Target, an isochorismatase from Acidobacteriota (possibly one domain of it): MPLDRRRSLRKGHDDLHGNAPDQSQAVLLLIDVINDLSFPDNQDLVRRSVALAKSIAKLKKRCKKSGIPAIYVNDNRGRWRSDLSAVLRHCLDTRSPGREMTRMLVPEADDYIVFKPKHSPFYATPLQTILDSIGARVAIIAGVTTNACVLIAAGDLHVRDFRLFVPADCVAALTEREHRRSLDVMKDSFGANTASSLRLNLARLRKQP

Starting design, a 69-residue minibinder: MKSDKNIEYRILIRWLERMIQEAQQQKAQIKRNDNSTSEEKERHNKRADRSMKMYKLAIELLRELLKED

Folding the sequences together gives this model.
Amino acid sequence: MPLDRRRSLRKGHDDLHGNAPDQSQAVLLLIDVINDLSFPDNQDLVRRSVALAKSIAKLKKRCKKSGIPAIYVNDNRGRWRSDLSAVLRHCLDTRSPGREMTRMLVPEADDYIVFKPKHSPFYATPLQTILDSIGARVAIIAGVTTNACVLIAAGDLHVRDFRLFVPADCVAALTEREHRRSLDVMKDSFGANTASSLRLNLARLRKQP
Amino acid sequence: MKSDKNIEYRILIRWLERMIQEAQQQKAQIKRNDNSTSEEKERHNKRADRSMKMYKLAIELLRELLKED
Repeated sequence: MPLDRRRSLRKGHDDLHGNAPDQSQAVLLLIDVINDLSFPDNQDLVRRSVALAKSIAKLKKRCKKSGIPAIYVNDNRGRWRSDLSAVLRHCLDTRSPGREMTRMLVPEADDYIVFKPKHSPFYATPLQTILDSIGARVAIIAGVTTNACVLIAAGDLHVRDFRLFVPADCVAALTEREHRRSLDVMKDSFGANTASSLRLNLARLRKQP
Repeated sequence: MKSDKNIEYRILIRWLERMIQEAQQQKAQIKRNDNSTSEEKERHNKRADRSMKMYKLAIELLRELLKED
């Protein structure tokens, strides 16, 4: 009989021995949403980023109410000597094009934080261990950019047999063509459901594969 | 600058090409592993093949997106 050691250890202990505090069939992956958006030719993305951030923030709130944990997977921009506070300070700076998006999506105390050195959320990160501990088999992917880190995340999760949701209103690229074509590949080749976040039944996703 | 966008795309494509090479190397290593069962080797090979297929599709898309229209 599997003993619920995590329940027992949580009484009087904060050390989870590498285990995640959450159990859920689904997770929300927030890809590179703490971001200064300092891409070349970024004007259209920056303009759209407020609506994007609102969509992501609403989705995150709905996920948390349904017991679906949020995992930030964020490029550290090569700043291995920095922590989350330094990344936030940079992205919240008054000159940061991504300031408004970052402001709306600041991580909360019960969110998971993963830094990644490359485009894949799995490459040289603890994400696999976190997902195994949570017991997740469904991934909802939000963030930027649709044609880069989001695309690679979707592909890597597909190869790992995750059921994928990539709500079209919760991802963005520098151009509409990049966004649309990348979603087509995720839908047609990675089996992702790309319908709007408004169409998600989160209670069902949390309980059933 | 247009050259900066092209540089970002080429960096990603090059990284994906390295991931394909790493997957090929992992297949060669698993093939030589005397401690793995035939079923374990097939599972690893299937995962590697799926990863390489995914990386190739991503490269194809990124090259398409580099073309102006």

The site is mostly helical. On the target, a largely nonpolar stretch including Leu151, Ile152, Val159, Val185 and Phe190 is bordered by charged residues such as Arg160, Asp161, Glu178 and Arg181. The binder's first helix sets Leu12 against target His119 and Ala148, and Trp15 near target Tyr123. Its second helix runs from Arg50, beside target Asp161, through Met54 and Leu61 to Leu65, beside target Glu178.

All structures and effects described here come from computation, not from experiment. Each round edits the incumbent, the best binder so far, and is compared with it.

Round 1 makes Y9R, W15H, R50L and L65Y, and predicted binding is greatly reduced. The model cannot place this variant reliably, so only the old contacts offer clues. Binder Tyr9 hydrogen-bonded to target Asn147 and Glu178, while binder Arg50 formed a salt bridge with target Asp161 and bonded to the nearby backbone. Leucine can do neither of Arg50's jobs.

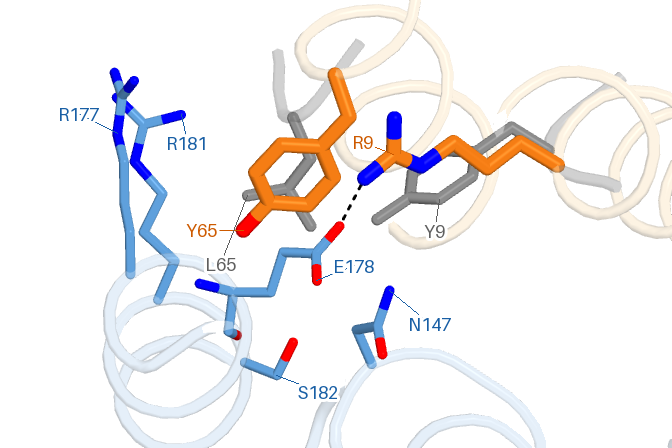
L65Y and Y9R near target Asn147, Glu178 and Arg181, with old side chains gray, new ones orange and target residues blue. These views use one predicted model apiece and draw its polar contacts as dashes; the discussion ignores those that don't recur across predictions.

With L16F, R50T, Y55F and L62F in round 2, the modelled interaction gets much weaker. Again no dependable pose emerges. Threonine is short and uncharged, so it probably cannot replace the arginine's link to target Asp161, though three new phenylalanines could also cause crowding.

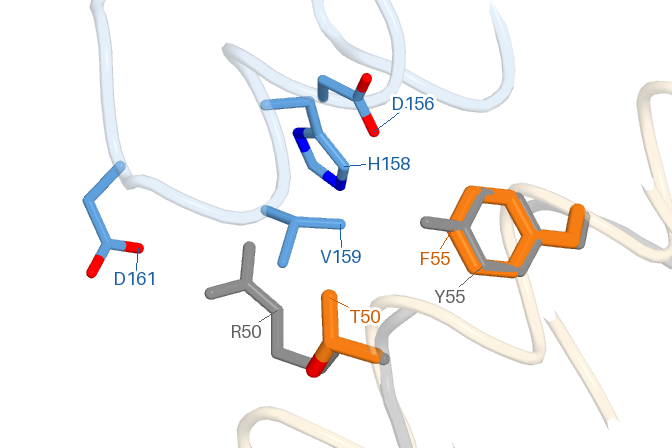
R50T and Y55F, overlaid on the earlier pose, near target Asp156, Val159 and Asp161.

Round 3 tries D4E, Y9F, L61M and E64S, and predicted binding is far weaker. Binder Phe9 lacks the hydroxyl behind both of the tyrosine's hydrogen bonds, and Met61 loses touch with target Leu151. Binder Ser64 offers target Arg181 a hydrogen bond in place of a salt bridge. These losses may add up.

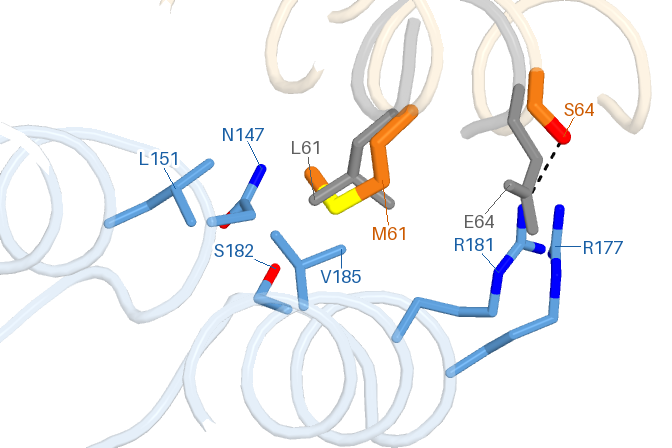
L61M and E64S near target Leu151, Arg181 and Val185.

Round 4 brings M1Y, D4E, Y9R and L57M, a variant that is less likely to bind, by the model. Binder Arg9 gains a salt bridge to target Glu178, but binder Lys5 loses its own, suggesting that the two compete for one partner. Binder Leu61 and Leu65 also give up some packing.

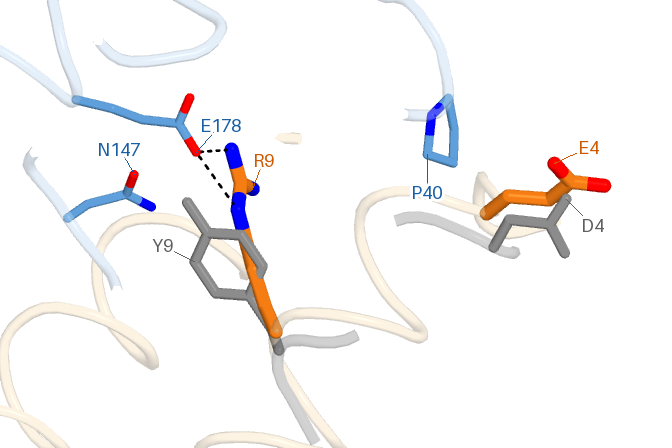
Y9R and D4E near target Pro40, Asn147 and Glu178.

After L12K, R47S, S51D and L65V in round 5, predicted binding is sharply reduced. The placement is too uncertain to read new contacts. Lysine brings a charge where leucine lay against target His119 and Ala148, and burying an unpaired charge is usually costly.

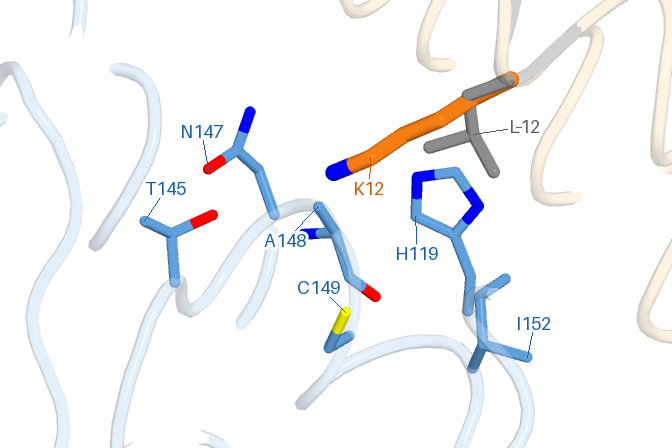
L12K, overlaid on the earlier pose, near target His119, Ala148 and Ile152.

Round 6 combines L12F, L57I, L62N and E64D, and predicted binding is improved. The larger ring of binder Phe12 extends to target Ile152, and binder Ile57 settles against target Ser189 and Phe190. Where leucine only grazed target Asn147, binder Asn62 hydrogen-bonds to its side chain and backbone. The shorter Asp64 lets go of target Arg181, but binder Glu68 takes up that salt bridge. No single edit can be credited, and all four enter the new incumbent.

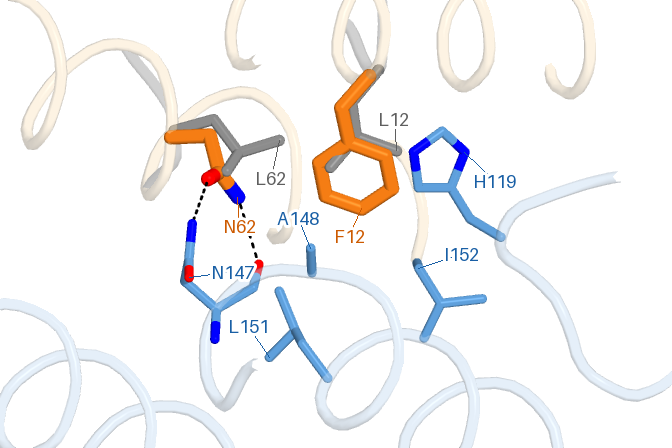
L12F and L62N near target His119, Asn147 and Ile152.

Round 7 applies K5R, Y9F, F12L and E42A, leaving predicted binding essentially unchanged, and the incumbent stays. Binder Arg5 keeps the salt bridge to target Glu178, while Phe9 loses its hydrogen bond there and Leu12 falls short of target Ile152. Neither the hydroxyl at 9 nor the ring at 12 seems essential in this setting.

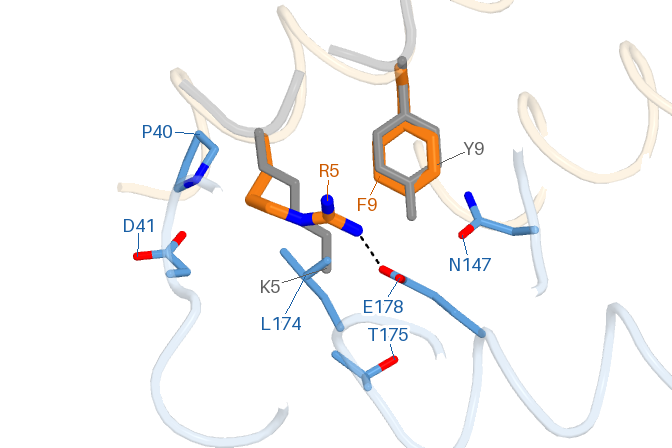
K5R and Y9F near target Pro40, Leu174 and Glu178.

For K2R, M19F, D64N and E68Q in round 8, predicted binding is much weaker. Binder Gln68 cannot maintain the glutamate's salt bridges to target Arg177 and Arg181, and Asn64 removes the neighbouring negative charge. Binder Phe19 and Trp15 both lose contact with target Tyr123. A new salt bridge from binder Arg2 to target Asp41 does not make up the difference.

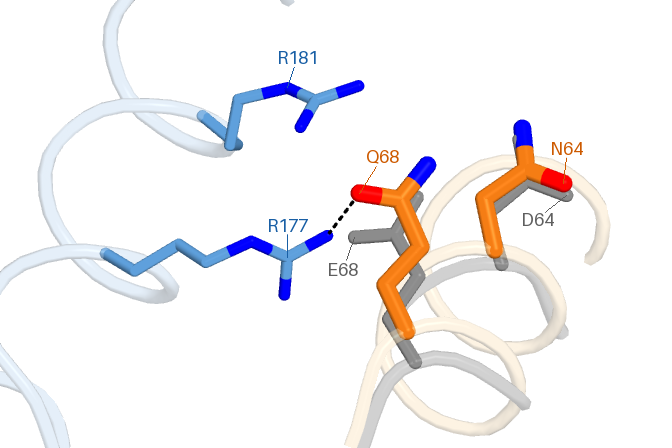
E68Q and D64N near target Arg177 and Arg181.

Round 9 introduces E8K, F12H, L16I and D64S, and the modelled interaction gets far weaker. Binder His12 hydrogen-bonds to target His119 but no longer covers target Ile152, perhaps a poor trade at a largely nonpolar spot. Binder Lys8 pairs with target Glu178 as Lys5 loses it, so one salt bridge merely replaces another.

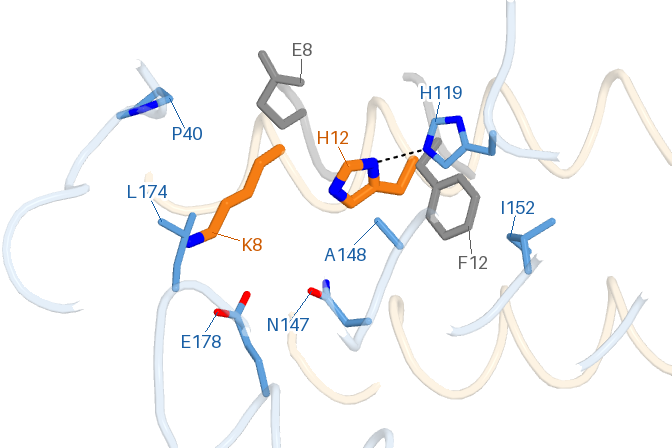
F12H and E8K near target His119, Ile152 and Glu178.

With K2I, D4S, F12R and L61I, round 10 is much less likely to bind, by the model. Binder Arg12 brings a charge to target Ala148 and forms no salt bridge. Binder Ile61 retains only target Val185, losing Leu151, Arg181 and Ser182. Isoleucine branches closer to the backbone than leucine, which may explain the poorer fit.

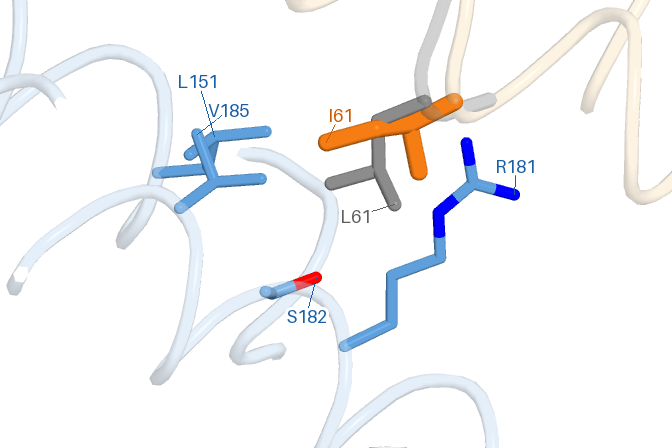
L61I near target Leu151, Arg181, Ser182 and Val185.

Round 11 tests L16F, R18A, M19Q and Y55I, and predicted binding is heavily reduced. The model settles on no trustworthy complex. Binder Leu16 rested on target Ile152 and Met19 on target Tyr123, so extra bulk or polarity may disturb that packing, but the contacts cannot identify the cause.

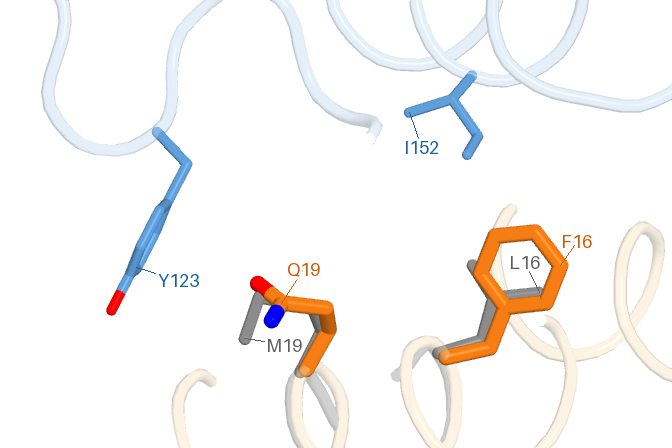
L16F and M19Q near target Tyr123 and Ile152.

Round 12 makes K2S, R47F, S51M and A58V, and predicted binding is stronger. Binder Phe47 lies against target Val159 and Arg160, removing a clash of positive charges. Binder Met51 also covers target Val159, and Val58 reaches target Leu151 and Phe190, filling space that smaller side chains left open. Binder Ser2 adds hydrogen bonds to target Asp41. Although binder Trp15 and Leu61 shed some contacts, better nonpolar coverage plausibly helps, and all four edits carry forward into the incumbent.

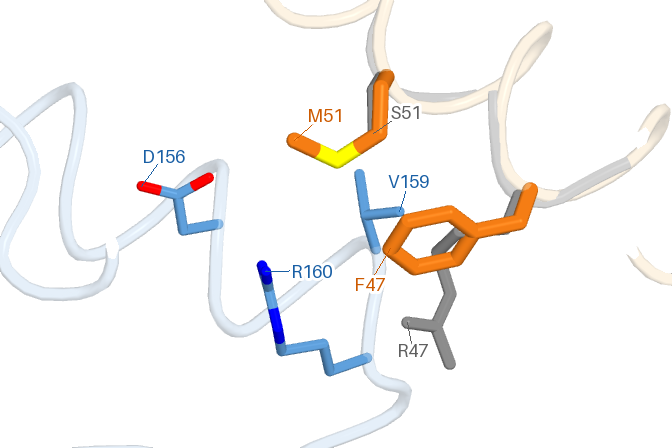
R47F and S51M near target Val159 and Arg160.

Following F12Y, L16S, N62H and E68A in round 13, predicted binding is about the same, so the edits are not kept. Binder Tyr12 still rests on target His119 and Ala148, and His62 preserves the hydrogen bonds to target Asn147. Binder Leu16 had little contact left to lose. Ala68 forfeits both salt bridges to the target's arginines, which suggests they are dispensable here.

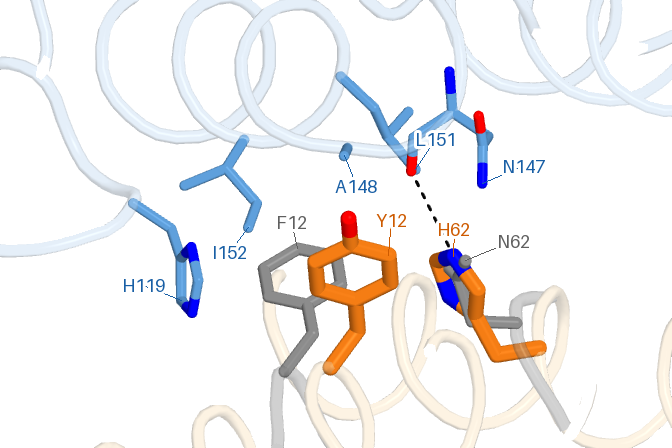
F12Y and N62H near target His119, Asn147 and Ala148.

Round 14 carries F12I, R50M, Y55K and D64R, and the modelled interaction gets considerably weaker. With no credible pose, the reasons are conjecture. Binder Met50 cannot pair with target Asp161, and Lys55 puts a charge where tyrosine met target Ile152. Binder Arg64 would turn an attraction to target Arg181 into a repulsion.

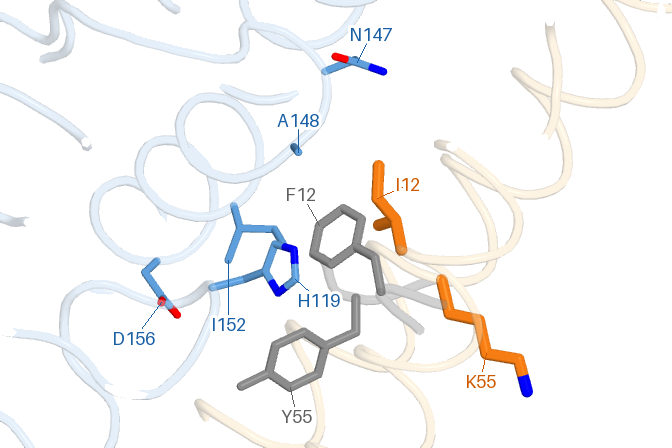
F12I and Y55K near target His119, Ile152 and Asp156.

With E8V, R50K, M54T and L65K in round 15, predicted binding is strongly reduced. Binder Lys50 keeps the salt bridge to target Asp161 but loses one of the backbone hydrogen bonds. The small Thr54 gives up target Ile152, Asp156 and Val159, and binder Lys65 sits near the like charge of target Arg177. Lost packing and repulsion may both contribute.

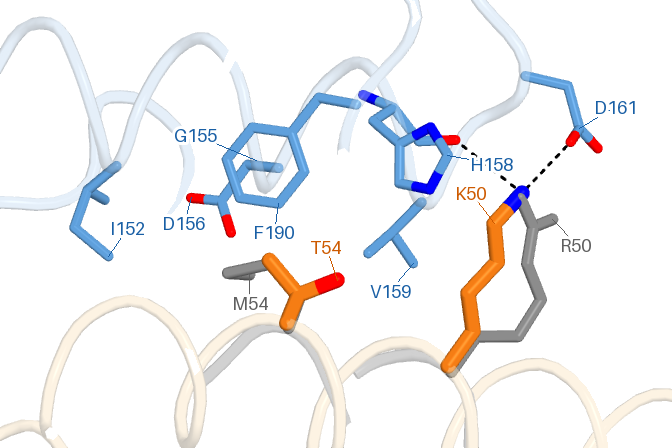
M54T and R50K near target Ile152, Val159, Asp161 and Phe190.

Round 16 tries D4K, Y9V, F47Y and L61E, and the variant is far less likely to bind, by the model. Its position on the target is unresolved. Glutamate at binder position 61 would press a charge against target Val185, while valine at 9 cannot hydrogen-bond to target Glu178.

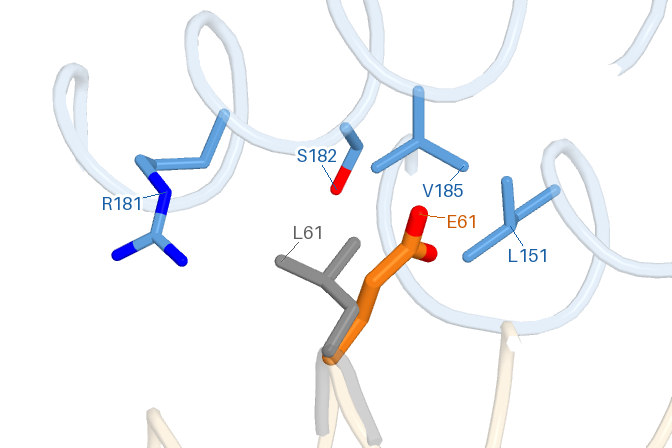
L61E, overlaid on the earlier pose, near target Leu151, Arg181 and Val185.

The best design overall is the round 12 incumbent, with a confidently modelled interface and stronger predicted binding than the start. It carries K2S, L12F, R47F, S51M, L57I, A58V, L62N and E64D.

Its sequence: MSSDKNIEYRIFIRWLERMIQEAQQQKAQIKRNDNSTSEEKERHNKFADRMMKMYKIVIELNRDLLKED

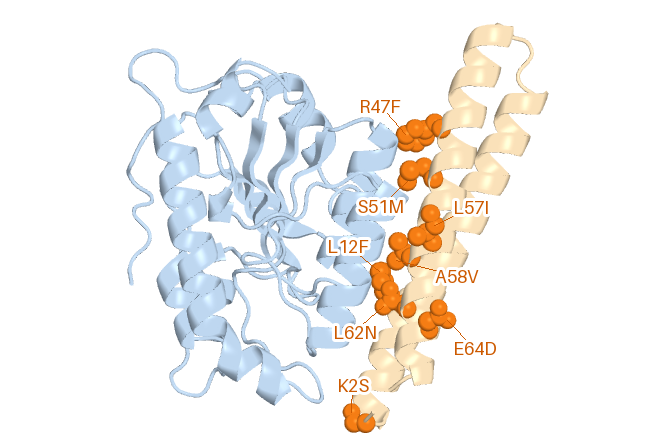
The final complex, with the target pale blue, the binder pale orange and side chains that differ from the start as orange spheres.

Because edits always came in groups, advice on any one position is an inference. The predictions favor a nonpolar face on the binder's second helix: Phe47 and Met51 over target Val159, Met54, Ile57 and Val58 around target Phe190, and Leu61 on target Val185. On the first helix they favor leucine or a six-membered aromatic ring at 12, against target His119 and Ala148, with Trp15 and Met19 on target Tyr123.

Around that core, they favor binder Arg50 at target Asp161 and the adjacent backbone, a hydrogen-bonding residue at 62 for target Asn147, an acidic one at 64 near target Arg181, and one basic residue at 5 for target Glu178. They argue against charges at binder positions 12 and 61, shrinking Met54, and positive charges facing the target's arginines. Every variant that replaced binder Arg50, Leu61 or Leu65 had much weaker predicted binding, so those are best left in place.